The binder covered a mixed surface of an Activator of Hsp90 ATPase homologue 1/2-like C-terminal domain-containing protein from Devosia, made up of a helix, neighbouring strands and several loops. All structures and binding outcomes here were computed, and none was measured in an assay.

Target sequence: MTKTQHKLEIVRIFEATPEQVYAAWTDIDTMRRWFGHLVEADARVGGSYRVENPSGNGGKFAHVGKYLVLEPARRIVMSFSFEGTETHGFTDEYIEMQFRPLSGGRTEMRFTNAWNGPGMDEAEQGALNEGWTTWFDQLERALSGPDVVALY

Starting minibinder, 71 residues: DPLRRGIRGLAELLRILGYPEEVIRELRRVRSFEEIDRFLEELARRYPDYDVRIVVSERGRVIPIFPPRRR

Each variant was built from the template, meaning the best design up to that point.

## Variant 1: D1M, Y47S, D51F

The D1M, Y47S, D51F variant was predicted to bind tighter than the starting design and became the template. Binder loop positions 1 and 47 had no lasting target contact before or after. Phe51 grazed target Ser55, which Asp51 had not, and binder Tyr19 gained packing and a hydrogen bond with target Asn57. This comparison could not apportion the gain among the mutations.

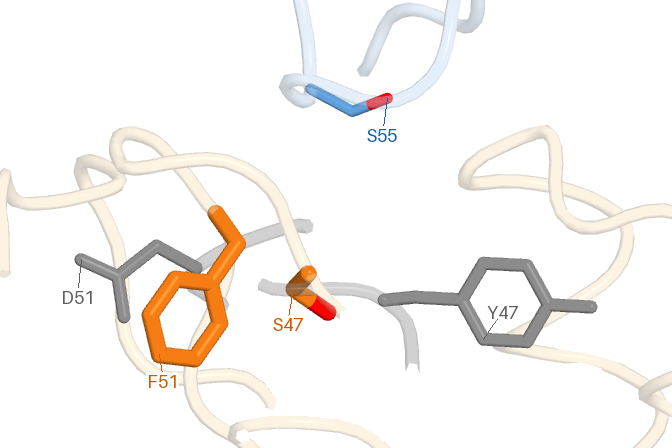
D51F and Y47S with target Ser55, showing old side chains in gray, new ones in orange and target residues in blue. In every panel, a dashed line is a polar contact in that particular model; the description keeps to bonds found in a majority of the models.

## Variant 2: I65S

The I65S variant probably bound more strongly, according to the prediction, and was carried forward. In the binder's C-terminal loop, Ile65 had simply rested on target Ala127. Ser65 kept that contact and hydrogen-bonded to the backbone of Ala127 and Gly131. These small residues leave the helix backbone accessible, which plausibly suited a short hydroxyl side chain.

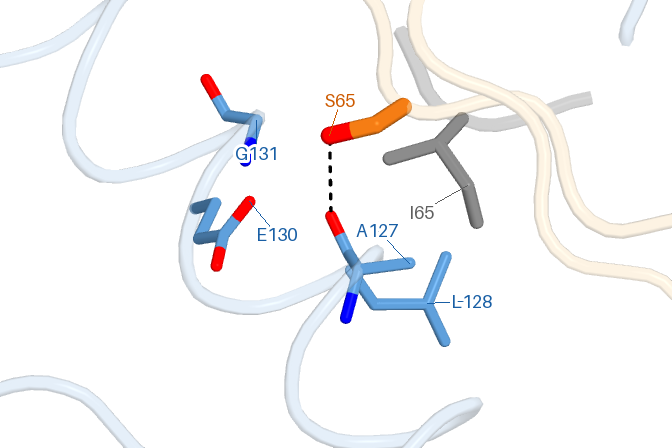
I65S with target Ala127, Leu128, Glu130 and Gly131.

## Variant 3: P67M

The P67M variant was a much worse predicted binder than the template. Binder Pro67 had nestled against target Gly131, Thr134 and Trp135, whereas Met67 only brushed Thr134, and the pose shifted. A compact, rigid ring appeared to fit this stretch of helix better than a long, flexible chain.

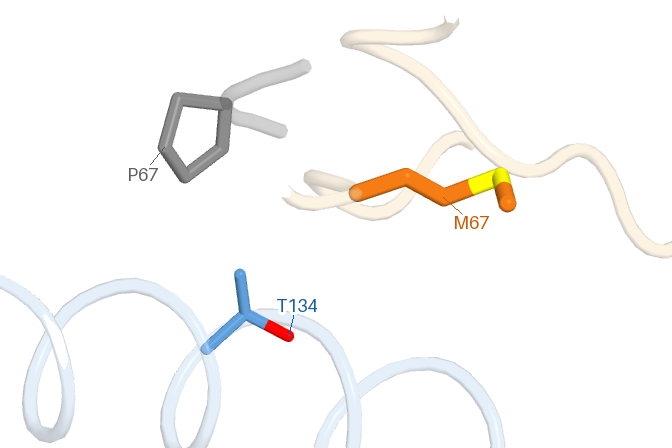
P67M with target Thr134, the old binder overlaid on the new pose.

## Variant 4: V62N

Built from the same template, V62N was by far the weaker binder in the model. Val62, in the binder's second strand, had lain against target Thr87 and hydrogen-bonded to it through the backbone. With Asn62, no reliable complex emerged. Asparagine favors strands less than valine does and may have unsettled that pairing.

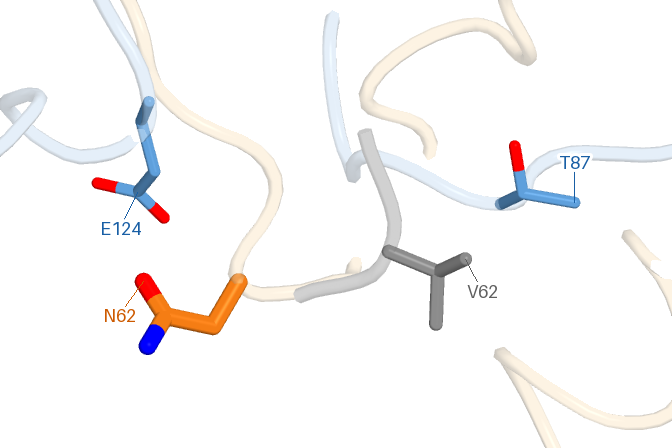
V62N with target Thr87 and Glu124, the variant overlaid on the earlier pose.

## Variant 5: Y19A, F66Y, R69S

Together, Y19A, F66Y and R69S sharply weakened predicted binding, leaving the binder's placement uncertain. All were loop mutations. Tyr19 had hydrogen-bonded to target Asn57, Phe66 had sat among target Phe61, His63, Phe82 and Trp135, and Arg69 had formed a salt bridge with target Glu130. Removing polar partners or pushing a hydroxyl into the aromatic cluster could each have been costly.

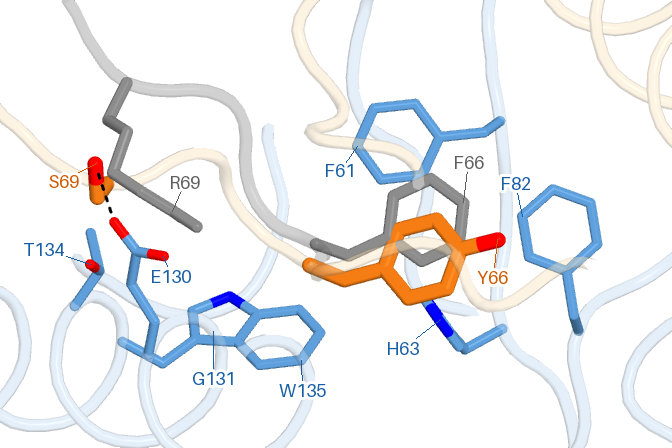
F66Y and R69S with target Phe61, His63, Phe82, Glu130, Gly131, Thr134 and Trp135.

## Variant 6: P68R

Against the template, P68R was computed to bind far more weakly. The binder's loop residue Pro68 had contacted target Ser55, Phe61 and Tyr152. In an altered pose, Arg68 merely skimmed target Thr134. Arginine likely sacrificed both the nonpolar fit and the loop stiffness that proline supplied.

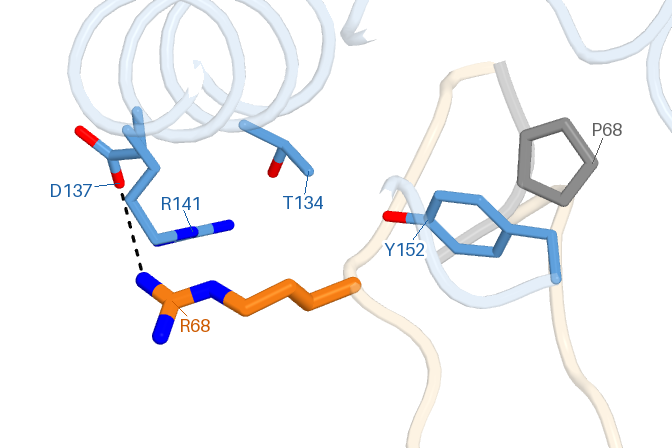
P68R with target Thr134, Asp137, Arg141 and Tyr152, the old binder overlaid on the new pose.

## Variant 7: F51D

The F51D variant probably bound less strongly, by the model's estimate. Binder Phe51 had lightly touched target Ser55 and Asn57. Asp51 made no persistent contact, and binder Phe66 lost its packing on target Trp135. This reversal suggested that D51F had contributed to the gain in variant 1, perhaps by shaping the binder's loop.

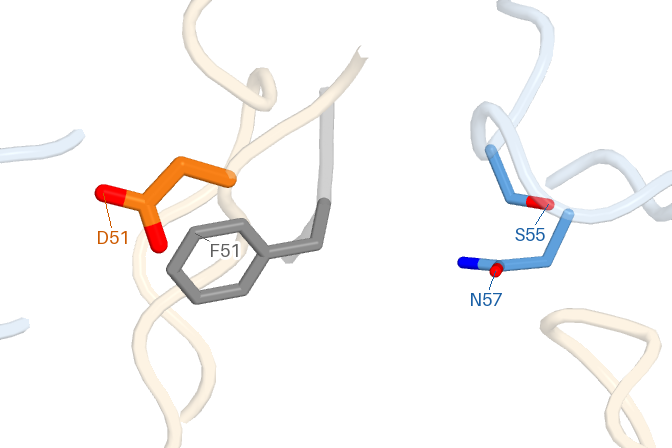
F51D with target Ser55 and Asn57.

## Variant 8: I16V

The I16V variant was a better predicted binder than the template and replaced it. In the binder's first helix, Val16 met target Phe82 and Thr85 just as Ile16 had. Binder Leu17 gained packing on target Phe61, and binder Tyr50 on target His37 and Pro54, although hydrogen bonds to target Gly59 and Asn57 disappeared. The smaller side chain may have let the binder settle differently.

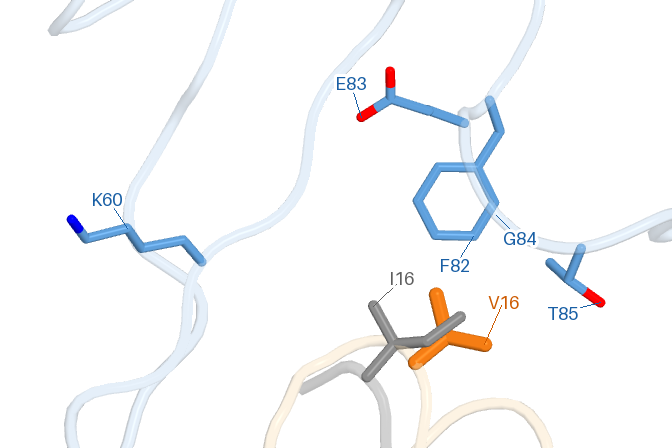
I16V with target Lys60, Phe82, Glu83, Gly84 and Thr85.

## Variant 9: I63K

Made on the new template, I63K was expected to be much the weaker binder. Ile63, in the binder's second strand, had fitted against target Glu124, Ala127 and Leu128. Lys63 gave no dependable pose. Despite the nearby glutamate, this largely nonpolar spot seemed a poor place to bury a charge.

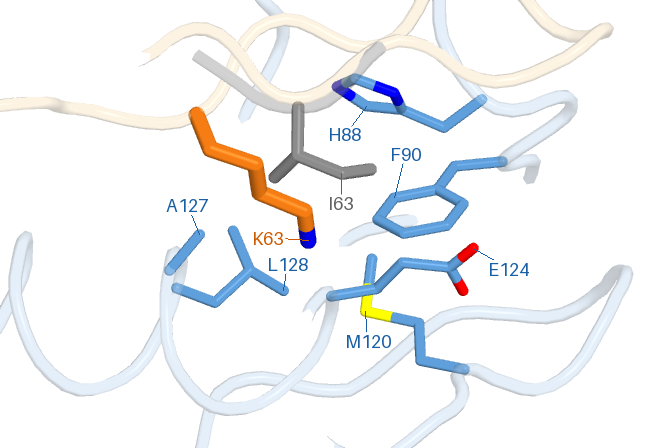
I63K with target His88, Phe90, Met120, Glu124, Ala127 and Leu128, the variant overlaid on the earlier pose.

## Variant 10: V52T

V52T greatly weakened modelled binding. The binder's loop residue Val52 had packed against target Ser55 and Phe61 while pairing backbones with Ser55. Thr52 hydrogen-bonded to the Ser55 backbone but lost the packing, and binder Val16 and Leu17 lost nonpolar contacts too. Since threonine and valine are similar in shape, polarity was the likely problem.

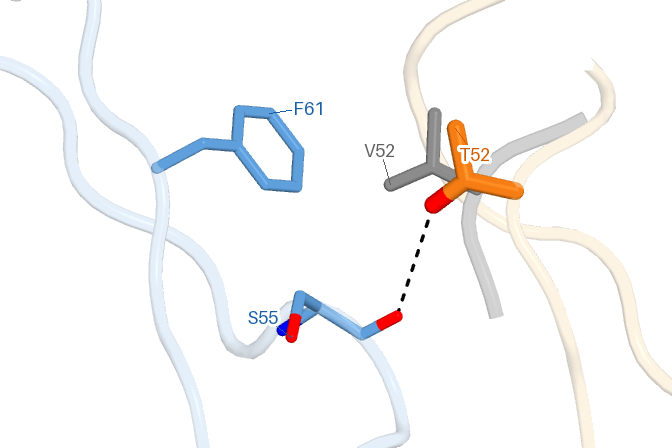
V52T with target Ser55 and Phe61.

## Variant 11: P20E

P20E and the template were predicted to bind about equally, so the template stayed. Binder Pro20 had only brushed target Asn57, and Glu20 had no stable contact. This peripheral loop position apparently tolerated a charge.

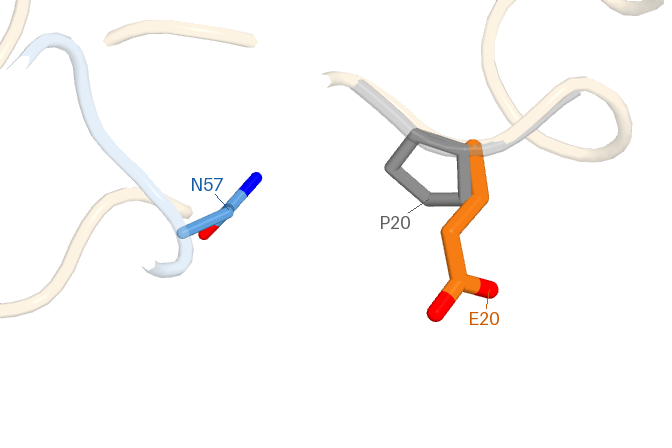
P20E with target Asn57.

## Variant 12: L17Q

The L17Q variant probably bound much less strongly, the calculation indicated. Leu17, in the binder's first helix, had leaned on target Ser55 and Phe61. Gln17 still touched Ser55 and hydrogen-bonded to the backbone of target Gly56, but left Phe61. The new bond apparently could not replace nonpolar contact with the aromatic ring.

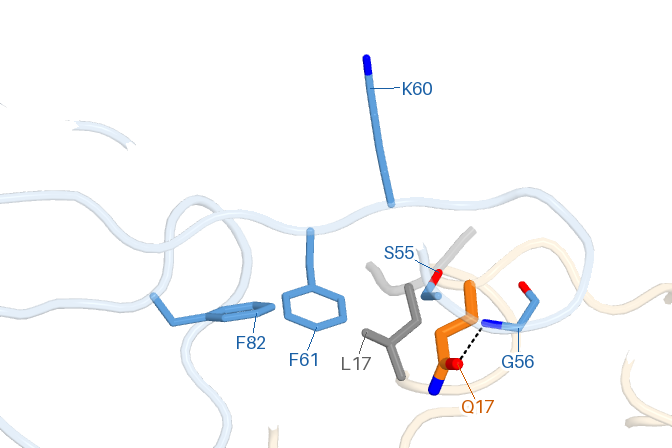
L17Q with target Ser55, Gly56, Lys60, Phe61 and Phe82.

## Variant 13: F51L

The F51L variant was a far worse predicted binder than the template. Leu51 lost the faint touch on target Ser55, and binder Arg59 lost its salt bridge with target Asp121. The local contacts did not explain so large a drop. With aspartate also unfavorable, the aromatic ring may have mattered to the binder's own structure.

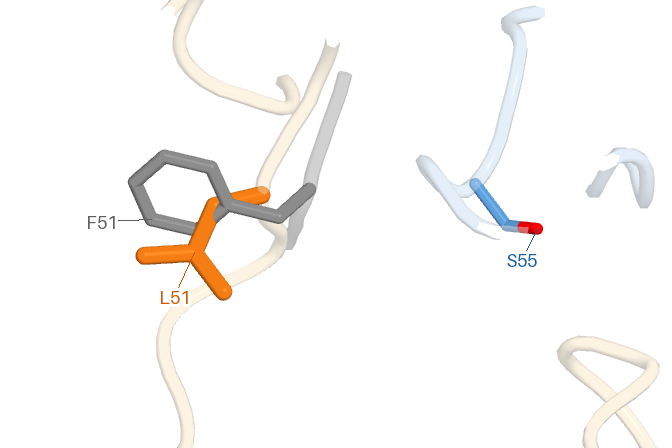
F51L with target Ser55.

## Variant 14: V16Q

Derived from the template, V16Q was the weaker binder in the prediction. Gln16 kept the valine's contacts with target Phe82 and Thr85, reached Gly84 and hydrogen-bonded to the Thr85 backbone. However, binder Leu13 left Phe82, and binder Val52 lost its backbone pairing with target Ser55. Valine had now beaten both isoleucine and glutamine, suggesting that a compact side chain fitted best.

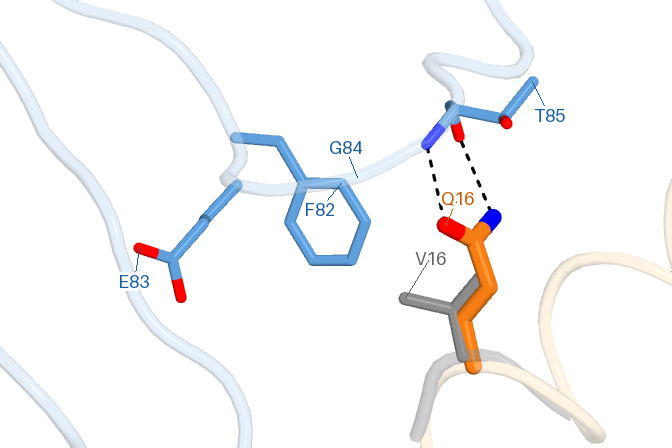
V16Q with target Phe82, Glu83, Gly84 and Thr85.

## Variant 15: P20E, R28E, V52I

Combining P20E, R28E and V52I markedly weakened computed binding. Neither Glu20 nor position 28, in the binder's second helix, held a target contact. Ile52 still packed on target Ser55 and Phe61 but lost the backbone pairing, while binder Ser65 lost its hydrogen bond to target Gly131. P20E alone had been neutral, so suspicion fell on the other mutations or the combination.

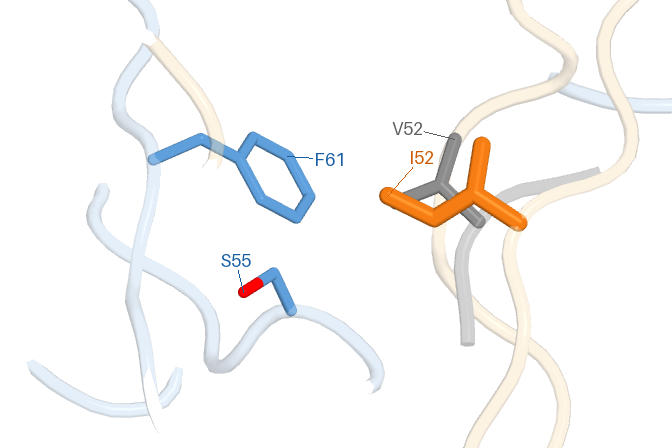
V52I with target Ser55 and Phe61.

## Variant 16: I36L, V52I, S65I

The I36L, V52I, S65I variant was modelled to bind more weakly than the template. Position 36, in the binder's third helix, stayed off the interface, and Ile52 again lacked the backbone pairing with target Ser55. Ile65 rested on target Ala127 and Glu130 without serine's hydrogen bonds. That agreed with variant 2, though no mutation was isolated here.

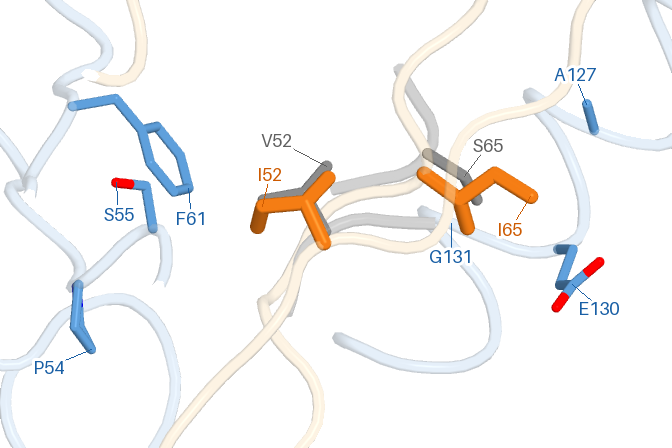
S65I and V52I with target Pro54, Ser55, Phe61, Ala127, Glu130 and Gly131.

## Variant 17: L13D, V62I, P67I

The L13D, V62I, P67I variant probably bound far less strongly, and the prediction found no convincing pose. In the template, helical Leu13 had contacted target Phe82, the Val62 backbone had hydrogen-bonded to target His88, and Pro67 had lain against the target helix. A charge beside Phe82 and the loss of proline were both plausible causes.

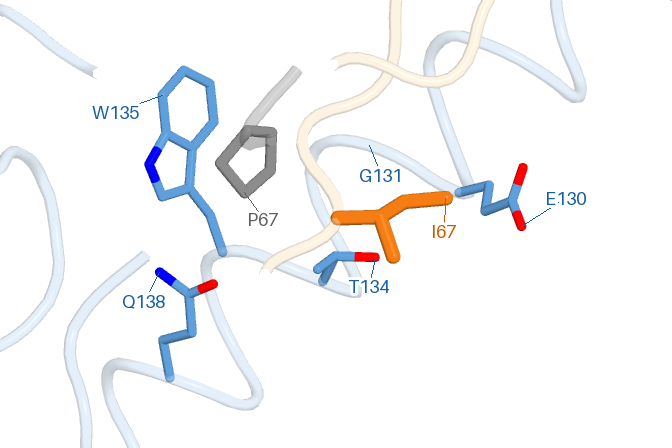
P67I with target Glu130, Gly131, Thr134, Trp135 and Gln138, the variant overlaid on the earlier pose.

## Variant 18: S57H

The S57H variant was a much worse predicted binder than the template. Ser57, in the binder's first strand, had hydrogen-bonded to target Glu124. His57 bonded to target Asp121 instead, and binder Arg59 lost its salt bridges to both acids and its hydrogen bond to the target's Gly119 backbone. The bulkier ring seemed to have displaced the arginine.

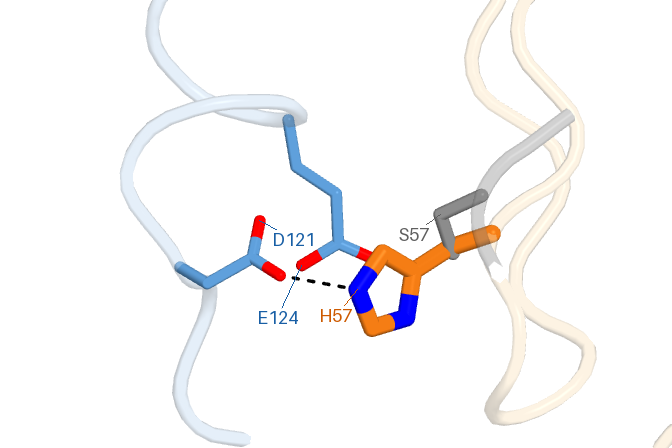
S57H with target Asp121 and Glu124.

## What the predictions favored

The best design was variant 8, carrying D1M, I16V, Y47S, D51F and I65S. It was predicted to bind far better than the start, with a confidently modelled interface.

Final sequence: MPLRRGIRGLAELLRVLGYPEEVIRELRRVRSFEEIDRFLEELARRSPDYFVRIVVSERGRVIPSFPPRRR

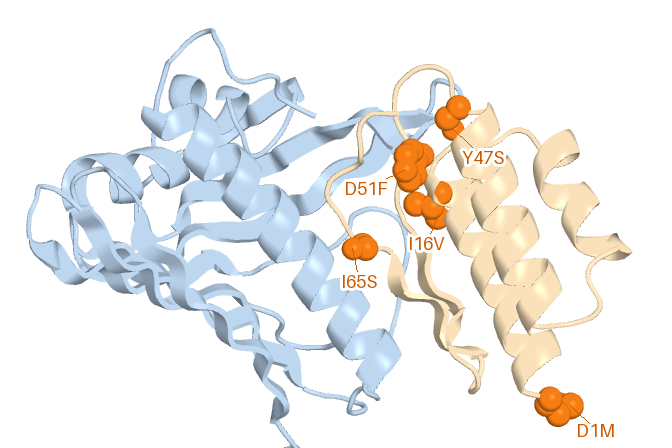
The final complex, with the target in pale blue, the binder in pale orange and side chains that differ from the start as orange spheres.

The predictions favored nonpolar side chains over the target's aromatic patch: binder Leu13 and a compact Val16 on Phe82, Leu17 and Val52 on Phe61, and Phe66 within the cluster, although Leu13 and Phe66 were never changed alone. They also favored nonpolar Ile63 against target Leu128, strand-forming Val62, rigid prolines at binder positions 67 and 68, and Phe51 despite its slight contact.

Small hydroxyl side chains suited the polar sites, with binder Ser65 reaching the target's helix backbone and binder Ser57 meeting target Glu124 while leaving room for Arg59. Binder arginines at 53, 59, 61 and 69 paired with the target's acidic residues, though none was tested alone. The changes to avoid were polarity or charge at the nonpolar contacts, extra bulk at the small positions, and new hydrogen bonds gained at the expense of existing packing.